The target was a 4Fe-4S ferredoxin-type domain-containing protein from Bilophila.

Target sequence: MEIKRVHIAYFSPTGTTKRTLRAVAEGFGCSELSETDWGDPKSRAAILKTGPDELVIAGMPVYYGRIPSLFHEGLPLRGEGTPFVPVAVYGNRHYDDAVLELKTLGEAAGCVTLGAAAFVAQHCLNPDMGRGRPDASDLAVMKRFGSALRAKADGLAGSMPPLSVPGAVPYKEYKPTPFAPELLDAETCIRCGLCARTCPVRIIDSETYAVTEPERCLFCFGCVRICPVAVRGPRPEVAPVFAAQMAGLAARCTERREPELFL

Starting nanobody, numbered sequentially along the chain: EVQLVESGGGLVQAGGSLRLSCAASGFTFSSRYMGWYRQAPGKQRVVVASIRSDDSTYYPDSVKGRFTISRDNAKNTVYLQMNSLKPEDTAVYYCAKVGLINFELESHWGQGTQVTVSS

Computed backbone of the complex, before any changes:
């Protein structure tokens, strides 16, 4: 199987999914590399169209055991026999159904699954979970996975063999906590606009930095992480509930999880 | 208890350099936002550098290219390298631990160190 171009396509509000896909693509090794940032509404409005001599590596964080709700109805992708690699990136709890969900959406888009993986990164909501991940060992595994994908593709003489990944249908119920992060200290805010520009669903007002449609929030914490003066977060009346939930999660998830590869 | 102790301020001629240090204790240092702020007489305290949990940095245009924030997680210390200093950089400089503690917004400040840039 000859691969002329590699596409990495990611939803990566805190940046760790993007880093993961770049490391996998480096391991695969192809001089023609393109990136599509599905965190940008303009990129999602366009359909990524690919053929059978291209590779799509698609990466998403895991929210509540699922891929982000923005993609539950489909990927902005149209493959025509394109080899496909779903990659879930999660914060050391578990990826639950997310790898299966992304695999299934890629196949519904016309792709054929070459391989799949789940990698660990710092948790988007609780920065103490998965701290320092991806680390050097994780990056080495990502590059080795990319090389293994190359070797599998080069060794294929016919049709793509079936690939099984963990997960169950129906998928885990998607029940996010409605804690849309807000501007908490307008006096300290430097009015840089980074939070508004980074929001994947563009619900932060570009002049007031208020959340205009909190029901559309993905709870990705991208706006919290990017603020140069760190003045965004859950509103004070819900912060104790959120803190208790995150402490409980951390207490259940102390064991280091390792990458899982499916080839 | 959070404690932040700045050092390295002083008097310097325009065009000169200073390196500020901030020794931190009482919290998990390596995963936290840290910042340098300054306050000139009669003016508001304003950010001049910040460093995020992933070590990405921010600088306002007034100091970009001249100031560099860094940290040493082994020593629990954050630094501000200030080059090509100008008289308008004269201020008290504060080290700050900013952001969410148990998902509530908190900020902790050092006592400050005076930087005076003579023309």
């Amino acid at each position: 199987m000859e691969i002329k171009r590699v596409h990495i396509a990611y939803f990566s509000p805190t940046g760790t999914t993007k880093r993961t896909l770049r490391a996998v693509a480096e391991g695969f090794g192809c001089s023609e590399l393109s990136e599509t940032d599905w965190g940008d509404p303009k990129s999602r409005a366009a359909i990524l169209k690919t053929g059978p001599d291209e590779l799509v590596i698609a990466g998403m964080p895991v929210y509540y055991g699922r891929i982000p709700s923005l993609f539950h109805e489909g990927l902005p992708l149209r493959g025509e026999g394109t080899p496909f690699v779903p990659v879930a990136v999660y914060g050391n709890r578990h990826y639950d159904d997310a790898v299966l969900e992304l695999k299934t959406l890629g196949e519904a888009a016309g792709c054929v699954t070459l391989g799949a993986a789940a990698f660990v990164a710092q948790h988007c909501l609780n920065p103490d979970m998965g701290r320092g991940r991806p680390d050097a060992s994780d990056l080495a595994v990502m590059k080795r996975f990319g090389s293994a994908l190359r070797a599998k593709a080069d060794g294929l003489a016919g049709s793509m063999p079936p690939l099984s990944v963990p997960g169950a249908v129906p998928y885990k119920e998607y029940k996010p906590t409605p804690f849309a992060p807000e501007l908490l200290d307008a006096e300290t805010c430097i009015r840089c606009g980074l939070c508004a520009r980074t929001c994947p669903v563009r619900i932060i007002d570009s002049e007031t930095y208020a959340v205009t449609e909190p029901e559309r929030c993905l709870f990705c914490f991208g706006c919290v992480r990017i603020c140069p003066v760190a003045v965004r977060g859950p509103r004070p009346e819900v912060a104790p509930v959120f803190a208790a939930q995150m402490a409980g999660l951390a207490a259940r998830c102390t064991e280091r999880r390792e990458p899982e590869l499916f080839l | 208890e959070v404690q932040l102790v700045e050092s390295g301020g002083g008097l310097v001629q325009a065009g000169g350099s200073l390196r500020l240090s901030c020794a931190a204790s009482g919290f998990t240092f390596s995963s936290r936002y840290m910042g340098w702020y300054r306050q000139a007489p009669g003016k508001q305290r304003v950010v001049v550098a910040s460093i995020r949990s992933d070590d990405s940095t921010y600088y306002p245009d007034s100091v970009k290219g001249r100031f560099t924030i860094s940290r040493d997680n082994a020593k629990n210390t954050v630094y501000l390298q200030m080059n090509s200093l100008k008289p308008e950089d004269t201020a008290v400089y504060y080290c700050a631990k900013v952001g969410l503690i148990n998902f509530e917004l908190e900020s902790h400040w050092g006592q400050g160190t005076q930087v005076t840039v003579s023309s």

Structures and outcomes alike came from a computational model's assessment of each interface, with nothing measured in a laboratory.

## Candidate 1: positions 31 and 58

Changing the binder's Ser31 to Tyr and Tyr58 to Gly was predicted to weaken binding greatly. Ser31, in CDR1, had grazed target Asp128 and Arg131, while Tyr58, in CDR2, had rested against target Ile190 and Pro228. The variant could not be placed reliably. Losing the ring at 58 was a plausible cause, but the two effects could not be separated, and the starting design remained the running best.

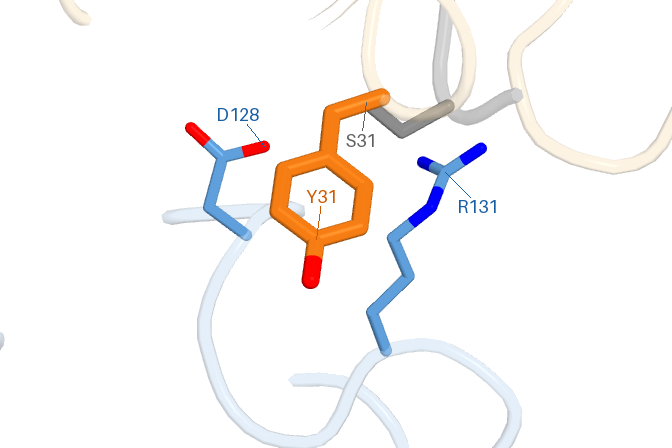
Ser31 to Tyr near target Asp128 and Arg131, with the old side chain gray, the new one orange and target residues blue. Only one of the repeated predictions is pictured each time, with dashes for its possible hydrogen bonds; the text counts only contacts that most of the models share.

## Candidate 2: positions 58 and 100

With Tyr58 to His and Leu100 to Phe, predicted affinity fell sharply. Binder Leu100, in CDR3, had lain against target Gly233, and the new complex was too uncertain to interpret. Polar histidine may have suited target Ile190 and Pro228 poorly, or phenylalanine may have been too bulky.

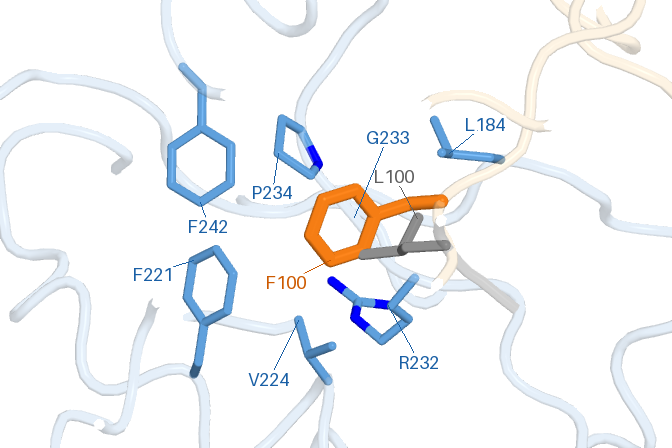
Leu100 to Phe among target residues including Leu184, Phe221, Gly233 and Pro234.

## Candidate 3: positions 99 and 103

Gly99 to Ser and Phe103 to Gly, both in CDR3, made the modelled interaction much weaker. Phe103 had nestled among target Leu125, Phe221, Pro234, Phe242, Ala243 and Met246, whereas glycine only brushed Pro236 and Ala239. Binder position 99 lost its faint contact with target Ala230, and binder Leu100 left target Gly233. Emptying the hydrophobic pocket was the likeliest cause, although it was not tested alone.

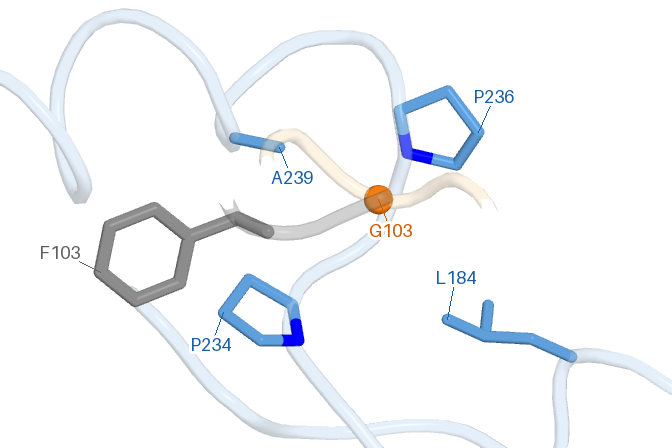
Phe103 to Gly near target Pro234, Pro236 and Ala239, with the old binder laid onto the new pose.

## Candidate 4: position 31

Ser31 to Glu alone had a large negative predicted effect. Serine had only skimmed target Asp128 and Arg131, and no dependable arrangement emerged for glutamate. Repulsion from Asp128 was a possible reason, despite the positive arginine nearby.

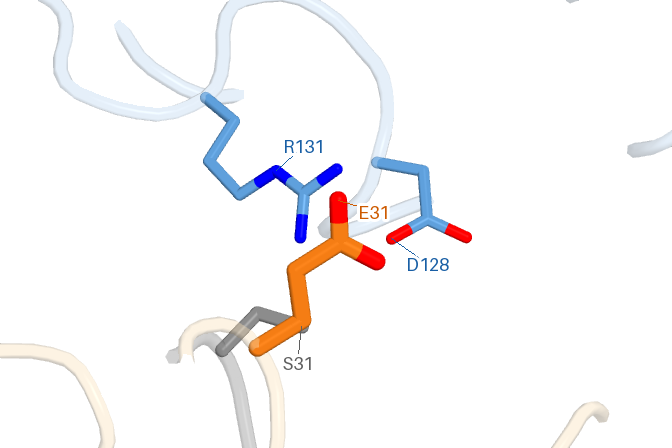
Ser31 to Glu beside target Asp128 and Arg131, with the variant laid onto the earlier design's pose.

## Candidate 5: position 58

Tyr58 to Trp was predicted to strengthen binding, and this candidate became the running best. Both rings lay against target Ile190 and Pro228, so no new partner explained the gain. The broader indole may have covered this nonpolar patch more fully.

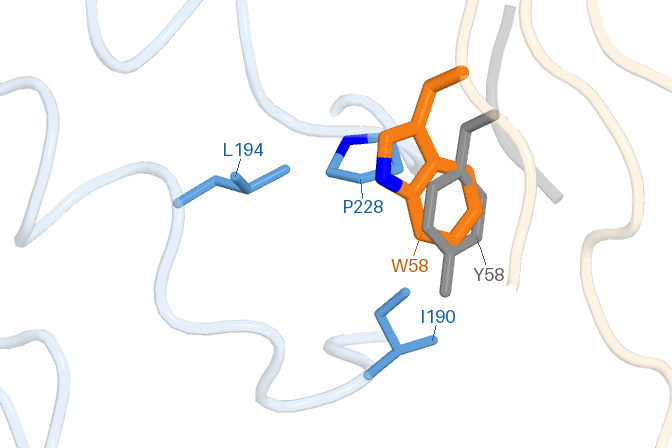
Tyr58 to Trp with target Ile190, Leu194 and Pro228.

## Candidate 6: position 98

Val98 to Ile, in CDR3, lowered predicted affinity steeply and was not kept. Valine had made marginal contact with target Val229 and Ala230, and the variant had no trustworthy placement. Those contacts did not explain so large a cost for one extra carbon, though space may have been tight.

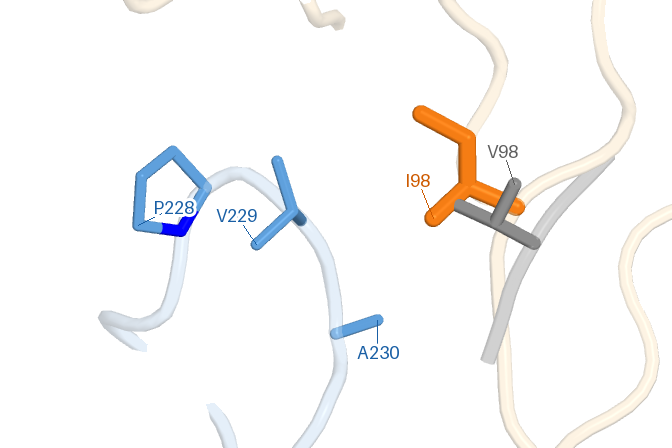
Val98 to Ile near target Pro228, Val229 and Ala230.

## Candidate 7: positions 33 and 107

After Tyr33 to Gln in CDR1 and Ser107 to His in CDR3, the modelled interaction got stronger, and both joined the running best. Tyr33 had hydrogen-bonded to the backbone of target Cys227 and leaned on Ala230. Gln33 instead bonded to the backbones of both Cys227 and Pro228. Binder Ser107 had lacked a steady partner, but histidine bonded to the backbone of target Val229 and covered Ala230. Together they appeared to satisfy more of this target loop's backbone groups, though neither could be credited separately.

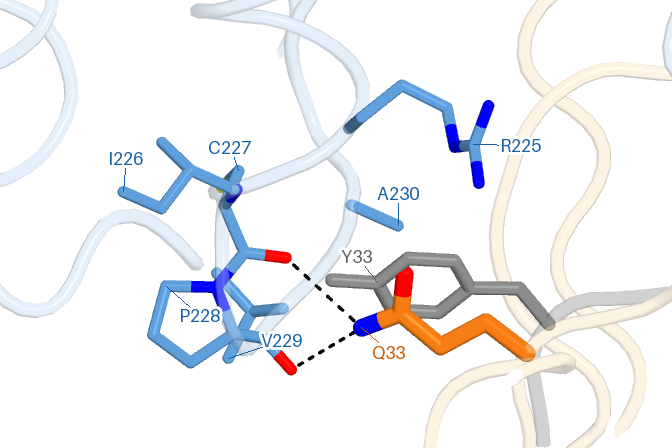
Tyr33 to Gln along the target stretch from Arg225 to Ala230.

## Candidate 8: positions 52 and 104

Arg52 to Asn in CDR2 and Glu104 to Gln in CDR3 had a positive predicted effect, and both were carried forward. Arg52 had hydrogen-bonded to the target backbone at Arg225 and Ile226, and asparagine kept only the first bond. Position 104 stayed in light contact with target Ala239 and Pro240. Elsewhere, binder Ser31 gained packing against target Pro127, and binder Phe103 against target Ala239. The pair may have let the binder settle more closely, since the local contacts alone did not explain the gain.

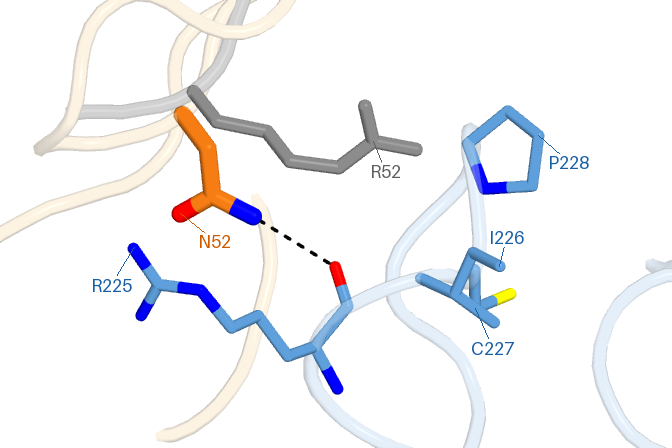
Arg52 to Asn beside target Arg225, Ile226, Cys227 and Pro228.

## Candidate 9: position 31

Ser31 to Asn left predicted affinity essentially unchanged, so the running best kept serine. Both side chains touched target Pro127 and Arg131 and hydrogen-bonded to Asp128. The neighbouring binder Arg32 lost its salt bridge to Asp128 at no evident net cost, suggesting that this bridge was not essential.

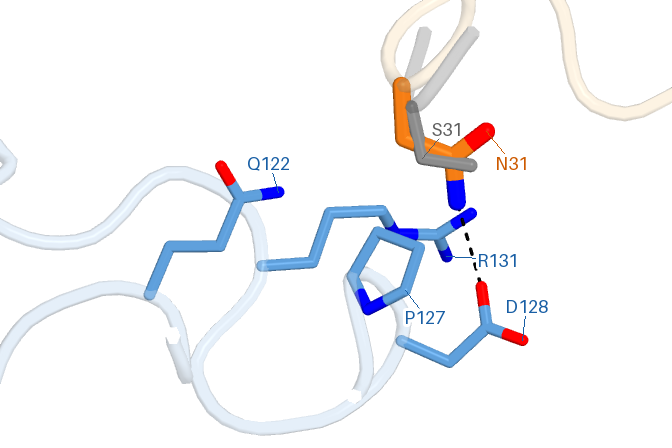
Ser31 to Asn with target Gln122, Pro127, Asp128 and Arg131.

## Candidate 10: positions 58 and 107

Reverting Trp58 to Tyr and His107 to Ser made the modelled interaction weaker. Tyrosine still met target Ile190 and Pro228 and even added Leu194, but serine lost histidine's hold on target Val229 and Ala230. Binder Ser31 also stopped packing against target Pro127. Because tryptophan had already outperformed tyrosine on its own, the result did not isolate the value of His107.

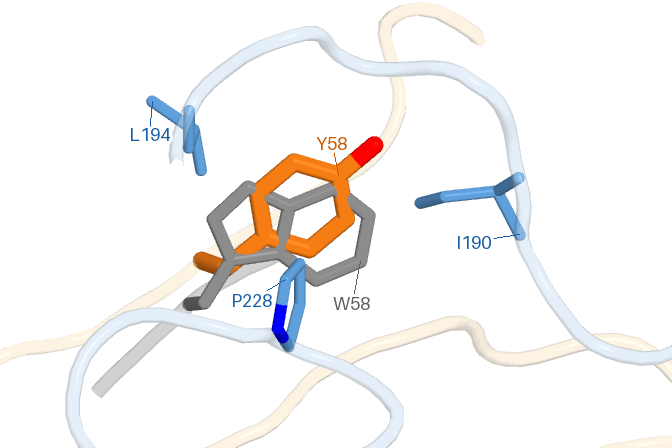
Trp58 to Tyr with target Ile190, Leu194 and Pro228.

## Candidate 11: positions 32 and 103

Arg32 to Gly with Phe103 to Ile was predicted to weaken binding severely. Glycine gave up the salt bridge to target Asp128. Isoleucine retained target Phe242, Ala243 and Met246 but no longer reached Leu125, Phe221, Pro234 or Ala239, and binder Ser31 and Leu100 lost packing too. Hydrophobicity without the ring's reach seemed insufficient, although glycine at 32 may also have loosened CDR1.

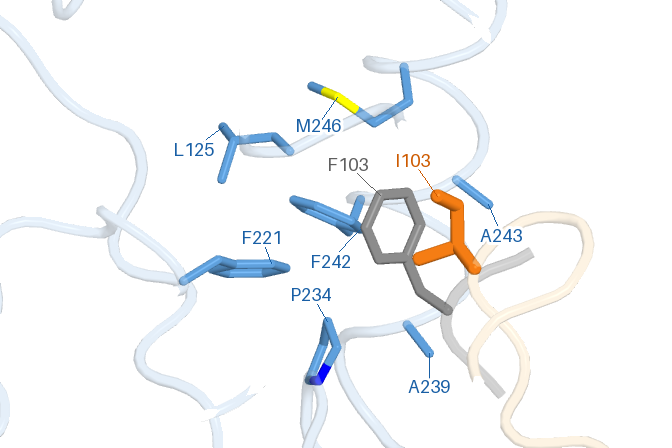
Phe103 to Ile among target residues including Leu125, Phe221, Phe242 and Met246.

## Candidate 12: positions 99 and 103

When Gly99 to Val accompanied Phe103 to Ile, predicted affinity fell far below that of the running best. Gly99 had just reached target Ala230, and Phe103 had filled the pocket, but the variant's contacts could not be read with confidence. Losing the ring probably mattered, and valine may also have strained a loop shape that glycine allowed.

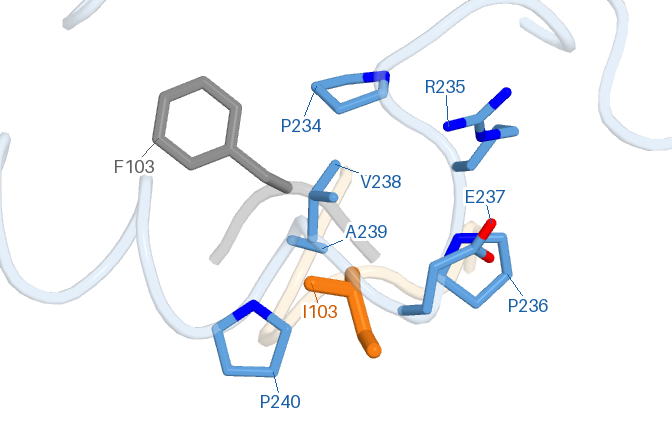
Phe103 to Ile near target Pro234 through Pro240, with the variant laid onto the earlier design's pose.

## Candidate 13: positions 31 and 103

For Ser31 to Arg with Phe103 to Val, the predicted effect was strongly negative. Arginine formed a salt bridge with target Asp128 but came close to the likewise positive Arg131. Of the pocket residues, valine kept only target Ala239. Binder Thr28, Arg32 and Leu100 lost contacts, while binder Leu105 gained one with target Asp185. The vacated pocket and charge repulsion could both have contributed.

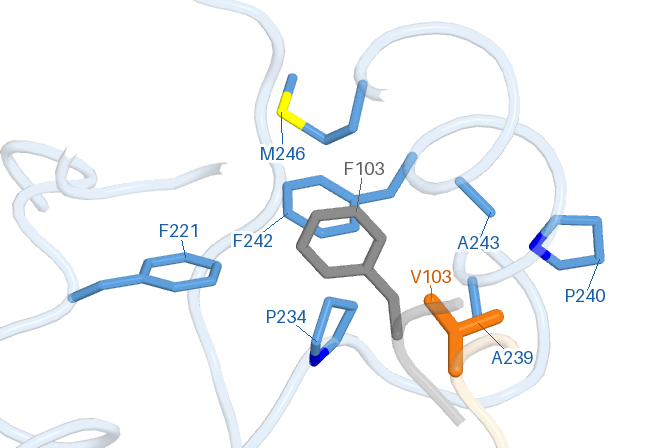
Phe103 to Val with target residues including Phe221, Ala239, Phe242 and Met246.

## Candidate 14: positions 30 and 58

Ser30 to Asp in CDR1, combined with Trp58 to Leu, left the modelled interaction far weaker. Aspartate turned a glancing contact with target Arg131 into a salt bridge. Leucine kept target Pro228 but exchanged Ile190 for Leu194. The outcome fitted a preference for a broad ring at 58, without excluding a cost from aspartate.

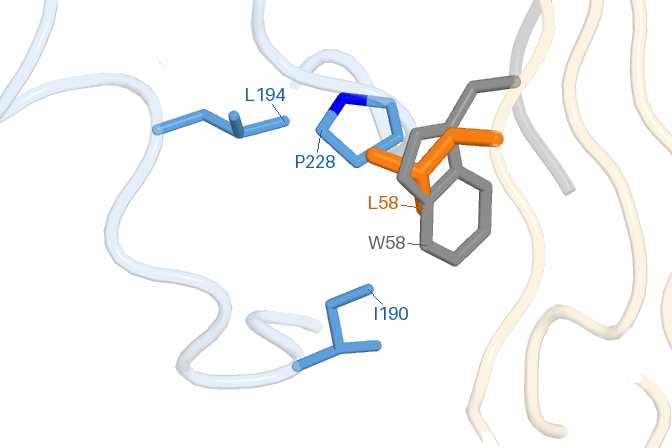
Trp58 to Leu with target Ile190, Leu194 and Pro228.

## Candidate 15: positions 31 and 54

With Ser31 to Arg and, in CDR2, Asp54 to Tyr, predicted affinity fell. Arg31 paired with target Asp128, while binder Arg32 lost that partner and binder Thr28 left target Arg131. Tyrosine replaced the salt bridge from Asp54 to target Arg225 with packing against Arg225 and Gln122, plus a hydrogen bond to the latter. One salt bridge had thus merely changed hands and another had gone, which may explain the decline.

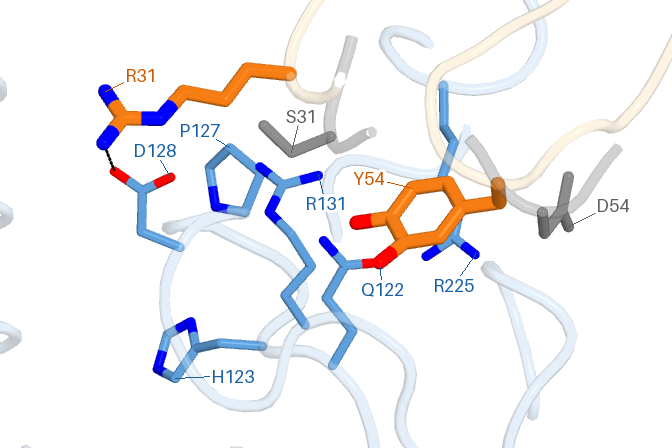
Ser31 to Arg and Asp54 to Tyr near target Gln122, Asp128, Arg131 and Arg225.

## Candidate 16: positions 31 and 32

Ser31 to Trp and Arg32 to Val were predicted to weaken binding. Tryptophan lay against target Arg131 and Gly132, but both the hydrogen bond and the salt bridge to target Asp128 disappeared. Binder Thr28, Leu105 and His107 each lost some packing, although His107 gained a hydrogen bond to the backbone of target Ala230. Leaving Asp128 without either polar partner was a plausible cause.

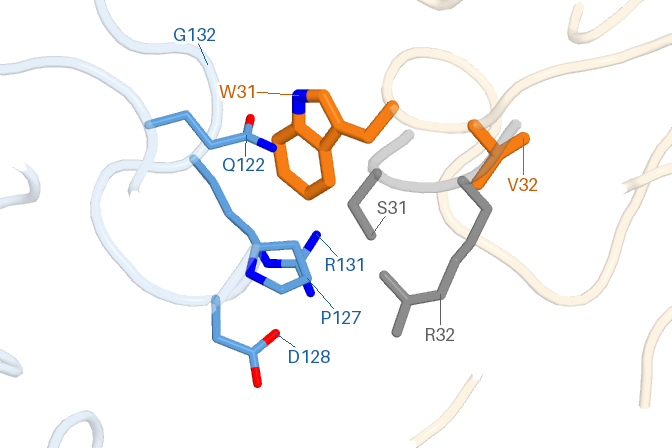
Ser31 to Trp and Arg32 to Val near target Pro127, Asp128, Arg131 and Gly132.

## The final design and the target's preferences

Candidate 8 was the best overall, with predicted binding far stronger than at the start. It carried Tyr33 to Gln, Arg52 to Asn, Tyr58 to Trp, Glu104 to Gln and Ser107 to His.

Final sequence: EVQLVESGGGLVQAGGSLRLSCAASGFTFSSRQMGWYRQAPGKQRVVVASINSDDSTWYPDSVKGRFTISRDNAKNTVYLQMNSLKPEDTAVYYCAKVGLINFQLEHHWGQGTQVTVSS

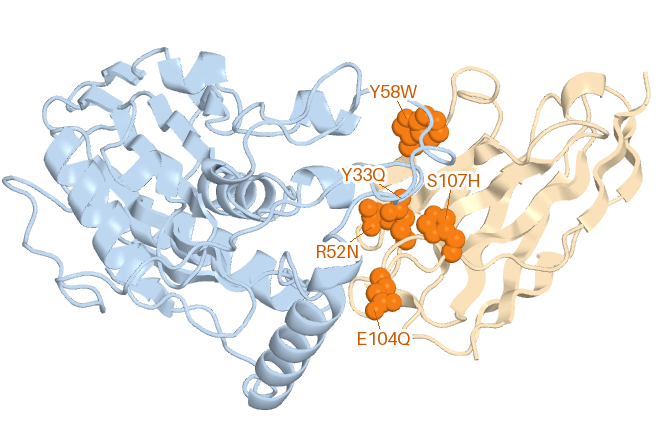
The whole final complex, with the target pale blue, the binder pale orange and side chains that differ from the start as orange spheres.

The predictions favored two aromatic anchors on the binder: Phe103 in the target pocket lined by Leu125, Phe221, Phe242 and Met246, and Trp58 over target Ile190 and Pro228. They also favored neutral polar side chains that could hydrogen-bond to the target backbone between Arg225 and Val229. Binder Gln33, Ser50, Asn52 and His107 filled that role, though none was tested alone. Near target Asp128, a small uncharged serine or asparagine suited binder position 31, while binder Asp54 complemented target Arg225.

The clearest substitutions to avoid were Ser31 to Glu and Val98 to Ile, each of which sharply lowered predicted affinity by itself. Paired substitutions also argued against shrinking either aromatic anchor or placing bulky residues at 31, and no candidate that added a salt bridge was predicted to bind more strongly.